# Reshaping a nanobody against a PIN domain

The target is a PIN domain protein from Methyloversatilis, possibly one domain of a longer chain. Its site is mostly helical, mixing hydrophobic and charged side chains, with some loop residues alongside.

Target sequence: MRILLDTHVIIWLAHAPGKVAVRTRERISDPASTIYISPVSIWEMTIKCGIGKLDLGSDVAGFARAAYLELAALDLPLALDHFRHLAELPLHHHDPFDRLLFAQARSEALCFATADNAFDAYGDAGVTMLRC

Starting nanobody: EVQLVESGGGVVQPGGSLRLSCAASGFTVSDAHMSWVRQAPGKGPEWVSSINPSGSLTYYADSVKGRFTISRDNSKNTLYLQMNSLRPEDTALYYCARERLFSIFGPEKSSQGTLVTVSS

This is the structural model for those sequences.
Amino acid sequence: MRILLDTHVIIWLAHAPGKVAVRTRERISDPASTIYISPVSIWEMTIKCGIGKLDLGSDVAGFARAAYLELAALDLPLALDHFRHLAELPLHHHDPFDRLLFAQARSEALCFATADNAFDAYGDAGVTMLRC
Amino acid sequence: EVQLVESGGGVVQPGGSLRLSCAASGFTVSDAHMSWVRQAPGKGPEWVSSINPSGSLTYYADSVKGRFTISRDNSKNTLYLQMNSLRPEDTALYYCARERLFSIFGPEKSSQGTLVTVSS
Repeated sequence: MRILLDTHVIIWLAHAPGKVAVRTRERISDPASTIYISPVSIWEMTIKCGIGKLDLGSDVAGFARAAYLELAALDLPLALDHFRHLAELPLHHHDPFDRLLFAQARSEALCFATADNAFDAYGDAGVTMLRC
Repeated sequence: EVQLVESGGGVVQPGGSLRLSCAASGFTVSDAHMSWVRQAPGKGPEWVSSINPSGSLTYYADSVKGRFTISRDNSKNTLYLQMNSLRPEDTALYYCARERLFSIFGPEKSSQGTLVTVSS
């Protein structure tokens, strides 16, 4: 299973793995699964830490390096098609980071692991969801 | 050698309180991600609470939030779980664990466990 992680799922896997549903953790830990982390999530964490709205317990670069290493995660670089998919999304979700992550998942045909019920409004958008 | 030894379990009435202790040796508790896990009879392990190395971030399972408090005493190299307003469904074997960051593959080290029984 090819899985893109939502920013909060990355943080929970580090600090509070019990907040991620058992079935979702089993999918993420499955050796047949490929885990992706987007620079969009790194950017979101950098902004929120810089304005005092997020505490990772470490610097963002150190946290990101640990996430890539420990989850054996691949980088998911931004591509122009991701922005084409973003432009086509209905405005059900207002967070620009989460909208772009969802658009990346749709463009790359990835499963999207998220804790955010706001994505339920996109039900038929062609993205398989792993719920927390 | 890394060791974790827990204590403080016992039998308590519903609504009562207990404090569990987990003494660490072979590492400094404030350098590690630490957690409490419980296992009720006939069930799988359930994560209860976590604390990060700096102590600035604490997390709780929804079933215990507001009733349980994770803490530590660095001078004694000891992790604690304060359990208040205990309910029969809190009956379980409780153990502490040293976690790696992103511990989806299980903890680095776990204690043996101490039994907490909540019954009238």

Numbering is sequential along each chain and follows no antibody scheme. Every structure and outcome here is computed, and none is measured at the bench. Each round alters the current lead, the best design so far, and is judged against it. Swapped residues always belong to the binder.

## Round 1

Problem: Tyr59 lies against target His15 and Ala16, while Ile104, in the CDR3 loop, meets target Leu13, Ile28, Ser29 and Leu71. What do Y59P and I104L do?

Solution: Computed binding goes down, and the starting design stays. No reliable pose emerges, but proline removes an aromatic surface and may distort the backbone.

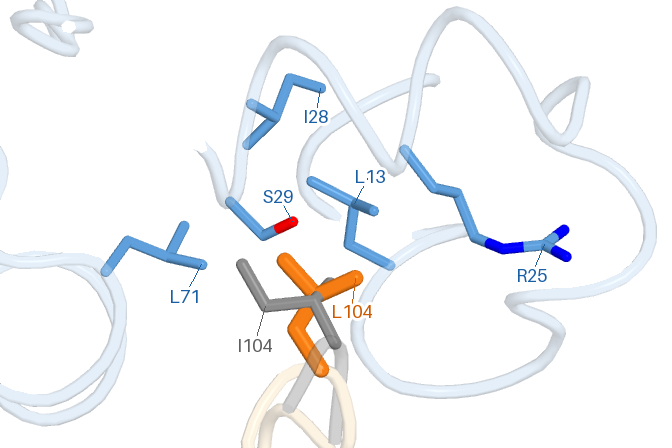
I104L near target Leu13, Ile28 and Ser29, with the old side chain gray, the new one orange and target residues blue. Here and below, any dashes link polar atoms that lie close in one sampled model; the text follows the consensus of the predictions, so the two can differ.

## Round 2

Problem: His33 and Ser50 graze target His15, Asn52 grazes target Gly57, and Leu101 rests on target Ala14. How do H33Q, S50H, N52W and L101E fare?

Solution: They are predicted to be highly damaging and are dropped. The binder's placement becomes uncertain; added bulk or a partly buried charge could be responsible.

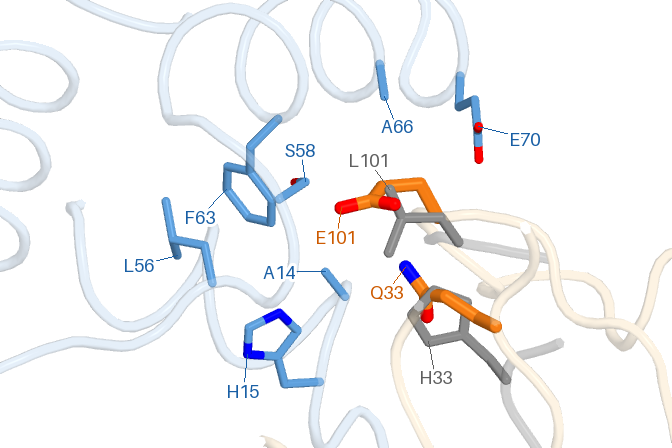
L101E and H33Q with target Ala14, His15 and Glu70.

## Round 3

Problem: Ser50 just reaches target His15, and Arg100 in CDR3 forms a salt bridge with target Glu70. What follows from S50Y with R100N?

Solution: The variant underperforms badly in silico and has no dependable pose. Asparagine cannot supply the charge, and tyrosine may crowd the interface.

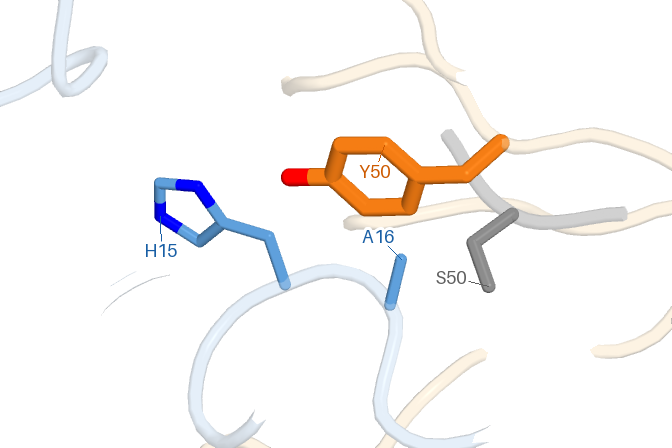
S50Y beside target His15 and Ala16.

## Round 4

Problem: Tyr59 covers target His15 and Ala16, and Arg100 pairs with target Glu70. Which way do Y59K and R100T move the design?

Solution: The pair is predicted to destabilize the complex. With the geometry unresolved, we can only suspect the lost ring, the lost charge pair or both.

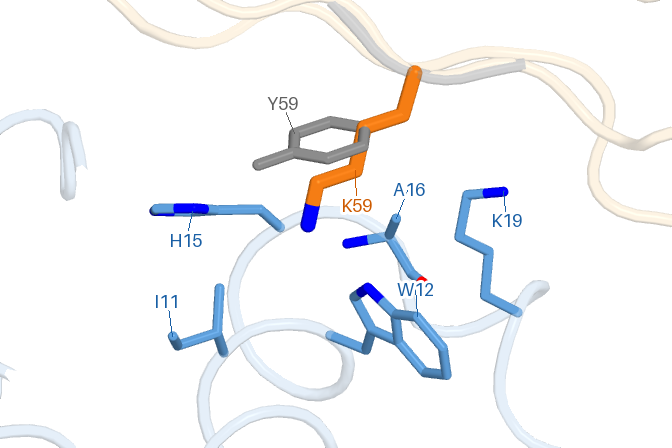
Y59K laid onto the earlier design's pose, near target His15, Ala16 and Lys19.

## Round 5

Problem: Phe102 in CDR3 sits in a largely hydrophobic pocket that includes target Ile10, Leu13, Phe63 and Leu71. Ile104 also meets target Leu13 and Leu71. What about F102Y with I104L?

Solution: Computed binding goes down sharply. No clear pose remains, though burying tyrosine's hydroxyl among nonpolar groups would plausibly be costly.

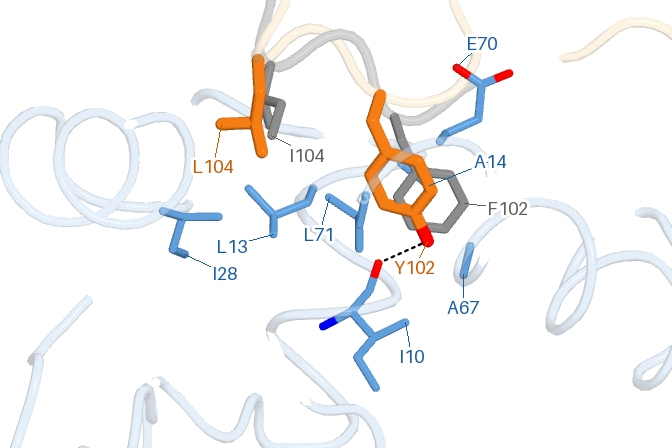
F102Y and I104L among target Ile10, Leu13, Ile28 and Leu71.

## Round 6

Problem: Asn52 in CDR2 skims target Gly57, and Leu101 contacts target Ala14. How do N52T and L101P perform?

Solution: They are predicted to be advantageous, and both enter the current lead. Thr52 meets target His15, while Pro101 stays on target Ala14. Binder His33 now packs against target His15, Tyr59 hydrogen-bonds to it, and Ser50 reaches target Ala16, although Ile104 leaves target Leu71. Proline may stiffen CDR3, but neither swap is tested alone.

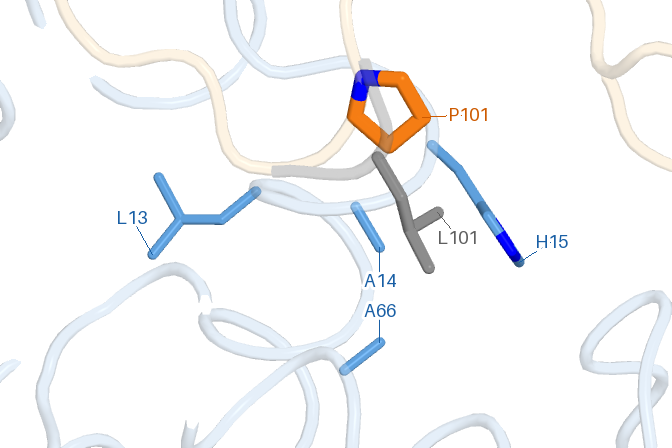
L101P with target Leu13, Ala14 and Ala66.

## Round 7

Problem: His33 in CDR1 leans on target His15, and Phe105 in CDR3 on target Ser29. What happens with H33L and F105L?

Solution: The swaps are predicted to be tolerated, with about the same standing, so the current lead stays. Leu33 spans target His15 and Pro17, and Ile104 gains target Arg25, but Leu105 finds no lasting partner. Gains and losses may cancel.

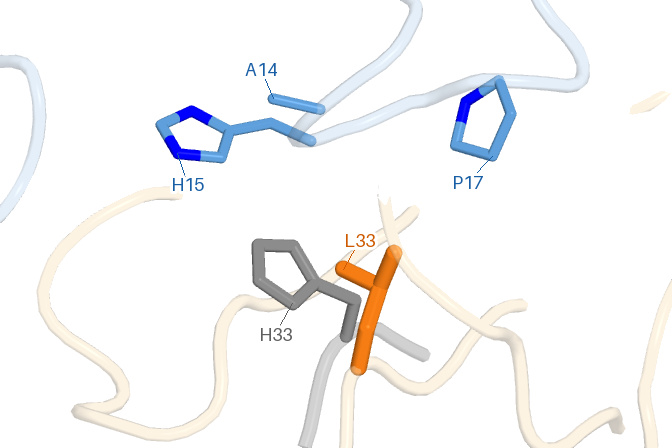
H33L beside target Ala14, His15 and Pro17.

## Round 8

Problem: His33 still rests on target His15, while Gly55 in CDR2 has no consistent contact. What if H33L comes with G55S?

Solution: This variant outperforms the current lead in silico and replaces it. Leu33 again covers target His15 and Pro17, and Ser55 brushes target Gly57. Binder Asp62 gains a salt bridge to target Lys19, while Pro101 loses target Ala14. The difference from round 7 could reflect adding Ser55 or keeping Phe105.

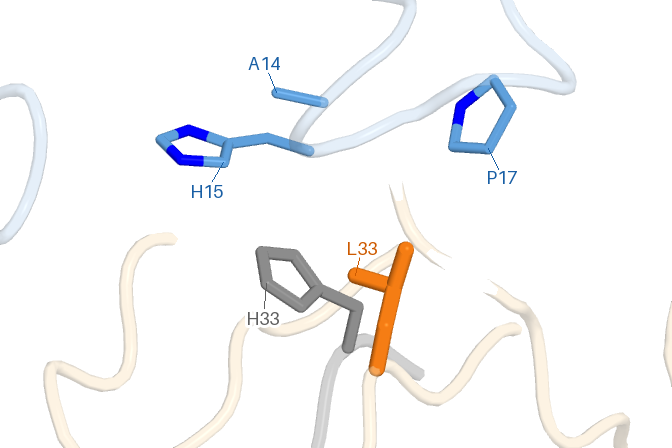
H33L with target Ala14, His15 and Pro17.

## Round 9

Problem: In CDR3, Ser103 touches target Pro17, Ile104 and Phe105 touch target Ser29, and Gly106 has no regular partner. What do S103G, I104P, F105L and G106E bring?

Solution: Computed binding goes up, and all are carried forward. The backbones of Gly103 and Pro104 hydrogen-bond to target Arg25, Leu105 lies against target Val22 and Arg25, and Glu106 makes no stable contact. Pro101 regains target Ala14, and Phe102 regains target Ile10. Glycine's freedom beside proline's rigidity may turn the backbone carbonyls toward the arginine.

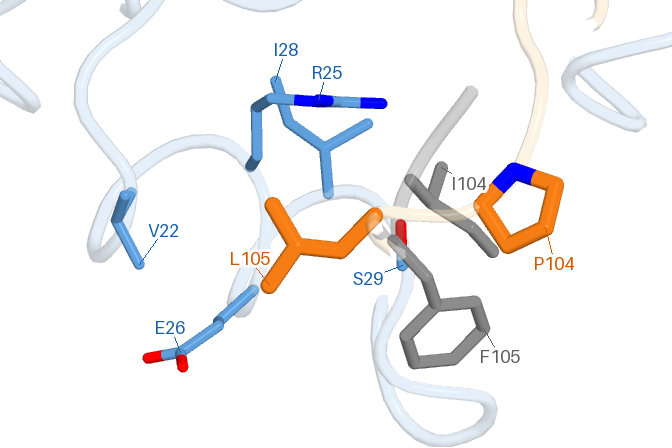
I104P and F105L near target Val22, Arg25 and Ser29.

## Round 10

Problem: Leu33 contacts target His15 and Pro17, and Leu105 contacts target Val22 and Arg25. Ala32 and Pro107 lack steady partners. How do A32Y, L33N, L105V and P107S fare?

Solution: They are predicted to destabilize the complex greatly. Asn33 hydrogen-bonds to the backbone of target Ala14 and His15, but Val105 disengages. Binder Trp47 loses target Ala16, Phe102 loses target Ile10, and Arg100 loses its salt bridge. New polar bonds apparently cannot repay these losses.

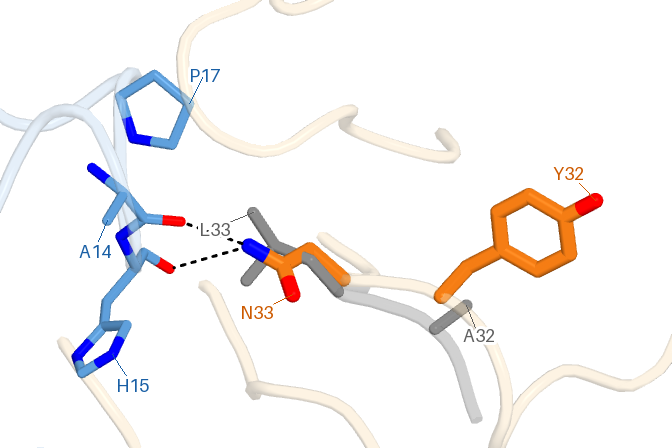
L33N and A32Y with target Ala14, His15 and Pro17.

## Round 11

Problem: Leu57 in CDR2 rests on target loop residues Asp55 and Leu56, and Pro101 on target Ala14. What would you expect of L57R with P101I?

Solution: Computed binding goes down steeply, leaving no trustworthy pose to explain why. Offering arginine to a nearby aspartate does not guarantee a gain.

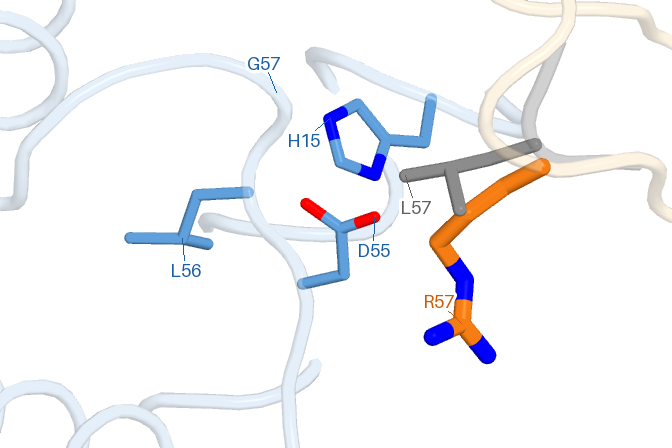
L57R near target Asp55, Leu56 and Gly57.

## Round 12

Problem: Leu33 spans target His15 and Pro17, and the Gly103 backbone bonds to target Arg25. What comes of L33V and G103S?

Solution: The variant underperforms in silico. Val33 only skims the target and Ser103 holds no contact. Both salt bridges disappear, despite new packing by binder Pro104 and Leu105. Valine may be too short, and serine may disfavor the loop's shape.

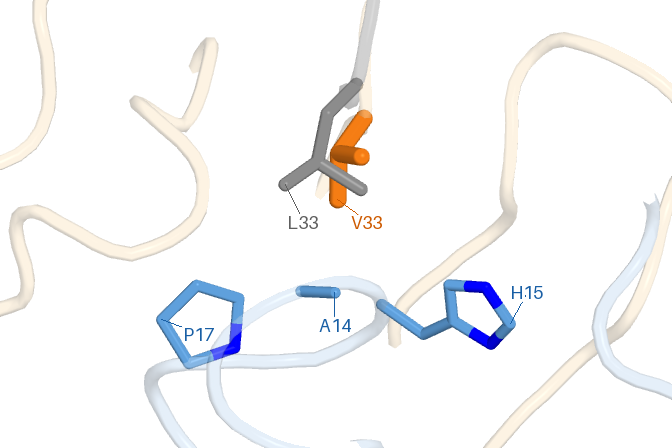
L33V beside target Ala14, His15 and Pro17.

## Round 13

Problem: Ser55 lies against target Gly57, and Phe102 occupies the hydrophobic pocket. How do S55H and F102L compare?

Solution: The pair is predicted to be severely damaging. His55 keeps target Gly57, but Leu102 misses target Ile10 and Phe63. Binder Arg100 loses its salt bridge and Gly103 its hydrogen bond. Leucine probably underfills the pocket.

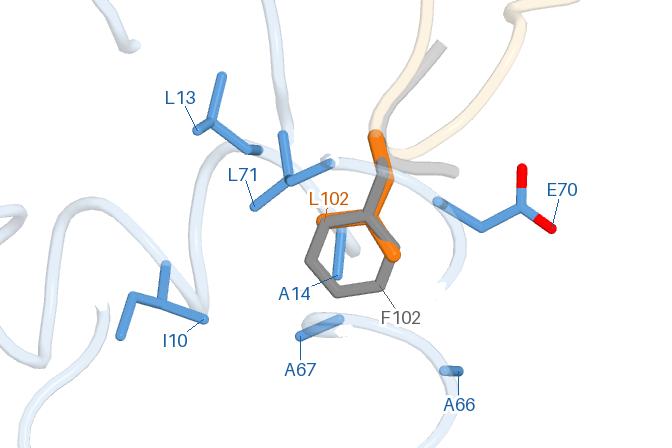
F102L among target Ile10, Leu13, Ala67 and Leu71.

## Round 14

Problem: The Pro104 backbone bonds to target Arg25, and Leu105 covers target Val22 and Arg25. Where do P104V and L105F lead?

Solution: Computed binding goes down. Val104 meets target Leu13, Ile28, Ser29 and Leu71, and Phe105 returns to target Ser29, much as in the starting design. Binder Arg100 loses its salt bridge, suggesting that this packing comes at a cost elsewhere in the loop.

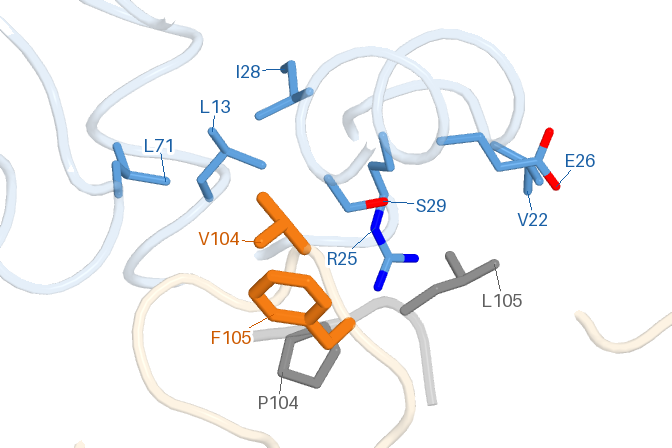
P104V and L105F with target Leu13, Arg25, Ile28 and Ser29.

## Round 15

Problem: Leu33 touches target His15 and Pro17, Leu57 target Asp55 and Leu56, and Pro101 target Ala14. Glu99 grazes target Pro17 and Arg25. What do L33R, L57I, E99T and P101E do?

Solution: The variant underperforms heavily in silico and cannot be placed reliably. Charges at positions used for nonpolar packing are plausible culprits.

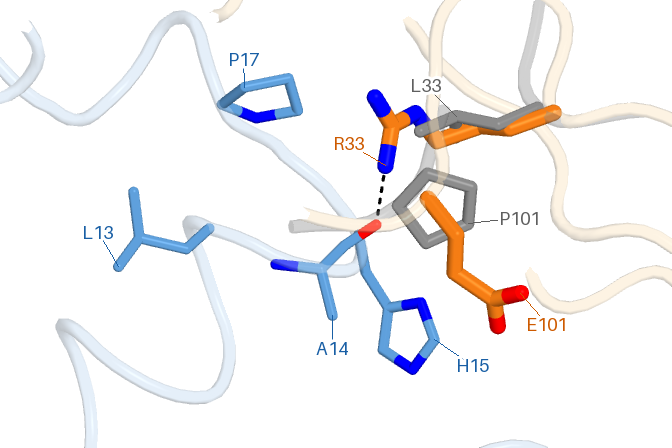
L33R and P101E near target Ala14, His15 and Pro17.

## Round 16

Problem: Ser50 sits against target Ala16, and Pro104 bonds through its backbone to target Arg25. What about S50D with P104R?

Solution: They are predicted to destabilize the complex strongly. Asp50 keeps target Ala16, while Arg104 hardly reaches target Arg25. Phe102 loses target Ile10 and Phe63, and the binder's Arg100 salt bridge breaks. A buried carboxylate and repulsion between arginines could both contribute.

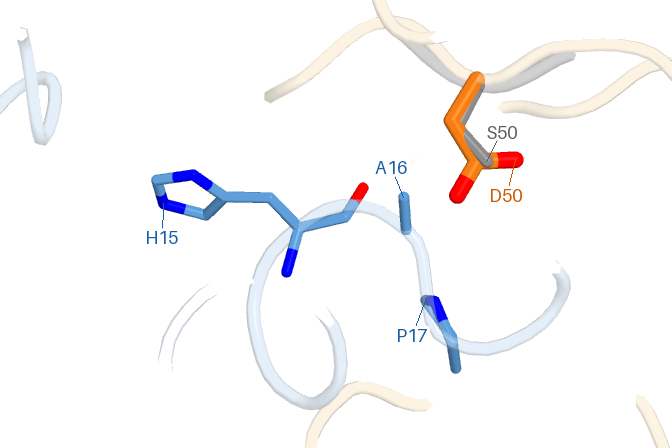
S50D beside target His15, Ala16 and Pro17.

## Round 17

Problem: Ser50 contacts target Ala16, and Glu99 lightly touches target Pro17 and Arg25. How do S50M and E99L fare?

Solution: They are predicted to be very damaging and are dropped. No credible pose results; methionine may be too large here, as histidine and tyrosine may be.

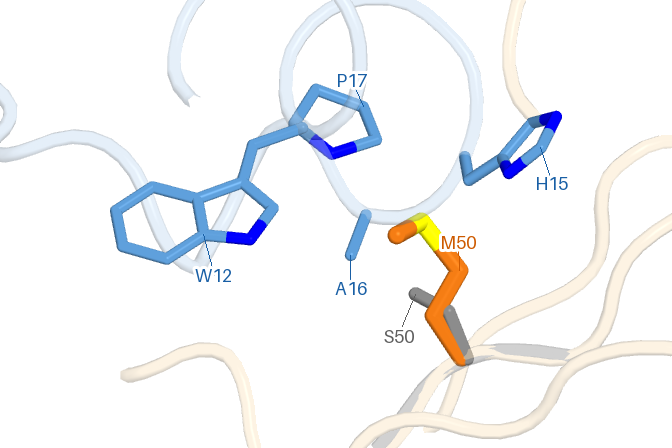
S50M laid onto the earlier design's pose, near target Trp12, His15 and Ala16.

## What the predictions favor

The best design comes from round 9 and far outperforms the start in silico. It carries H33L, N52T, G55S, L101P, S103G, I104P, F105L and G106E.

Final nanobody: EVQLVESGGGVVQPGGSLRLSCAASGFTVSDALMSWVRQAPGKGPEWVSSITPSSSLTYYADSVKGRFTISRDNSKNTLYLQMNSLRPEDTALYYCARERPFGPLEPEKSSQGTLVTVSS

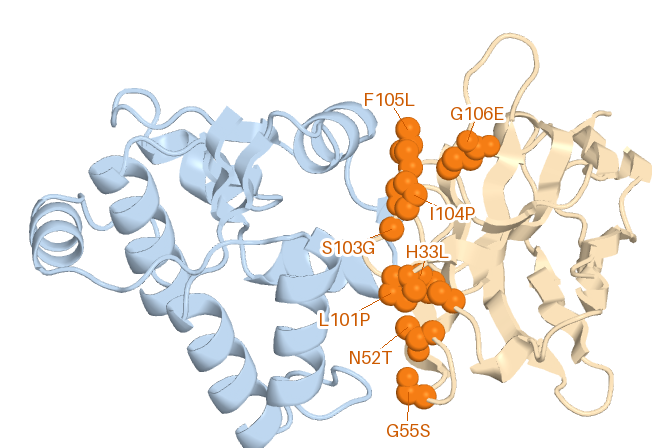
The whole final complex, with the target pale blue, the binder pale orange and side chains that differ from the start as orange spheres.

Because swaps always come in groups, preferences at single positions are inferences. The predictions favor Phe102 filling the hydrophobic pocket, with Arg100 paired to target Glu70 and Pro101 against target Ala14. Gly103 and Pro104 offer backbone hydrogen bonds to target Arg25, supported by packing from binder Leu105.

Around target His15 to Pro17, the favored binder residues are nonpolar Leu33, aromatic Trp47 and Tyr59, and small Ser50 and Thr52. Ser55 and Leu57 meet the target's Asp55 to Gly57 loop, and Asp62 pairs with target Lys19.

The predictions argue against tyrosine or leucine at binder position 102, bulk or charge at 50, charges at 33, 101 or 104, and giving up Tyr59 or Arg100.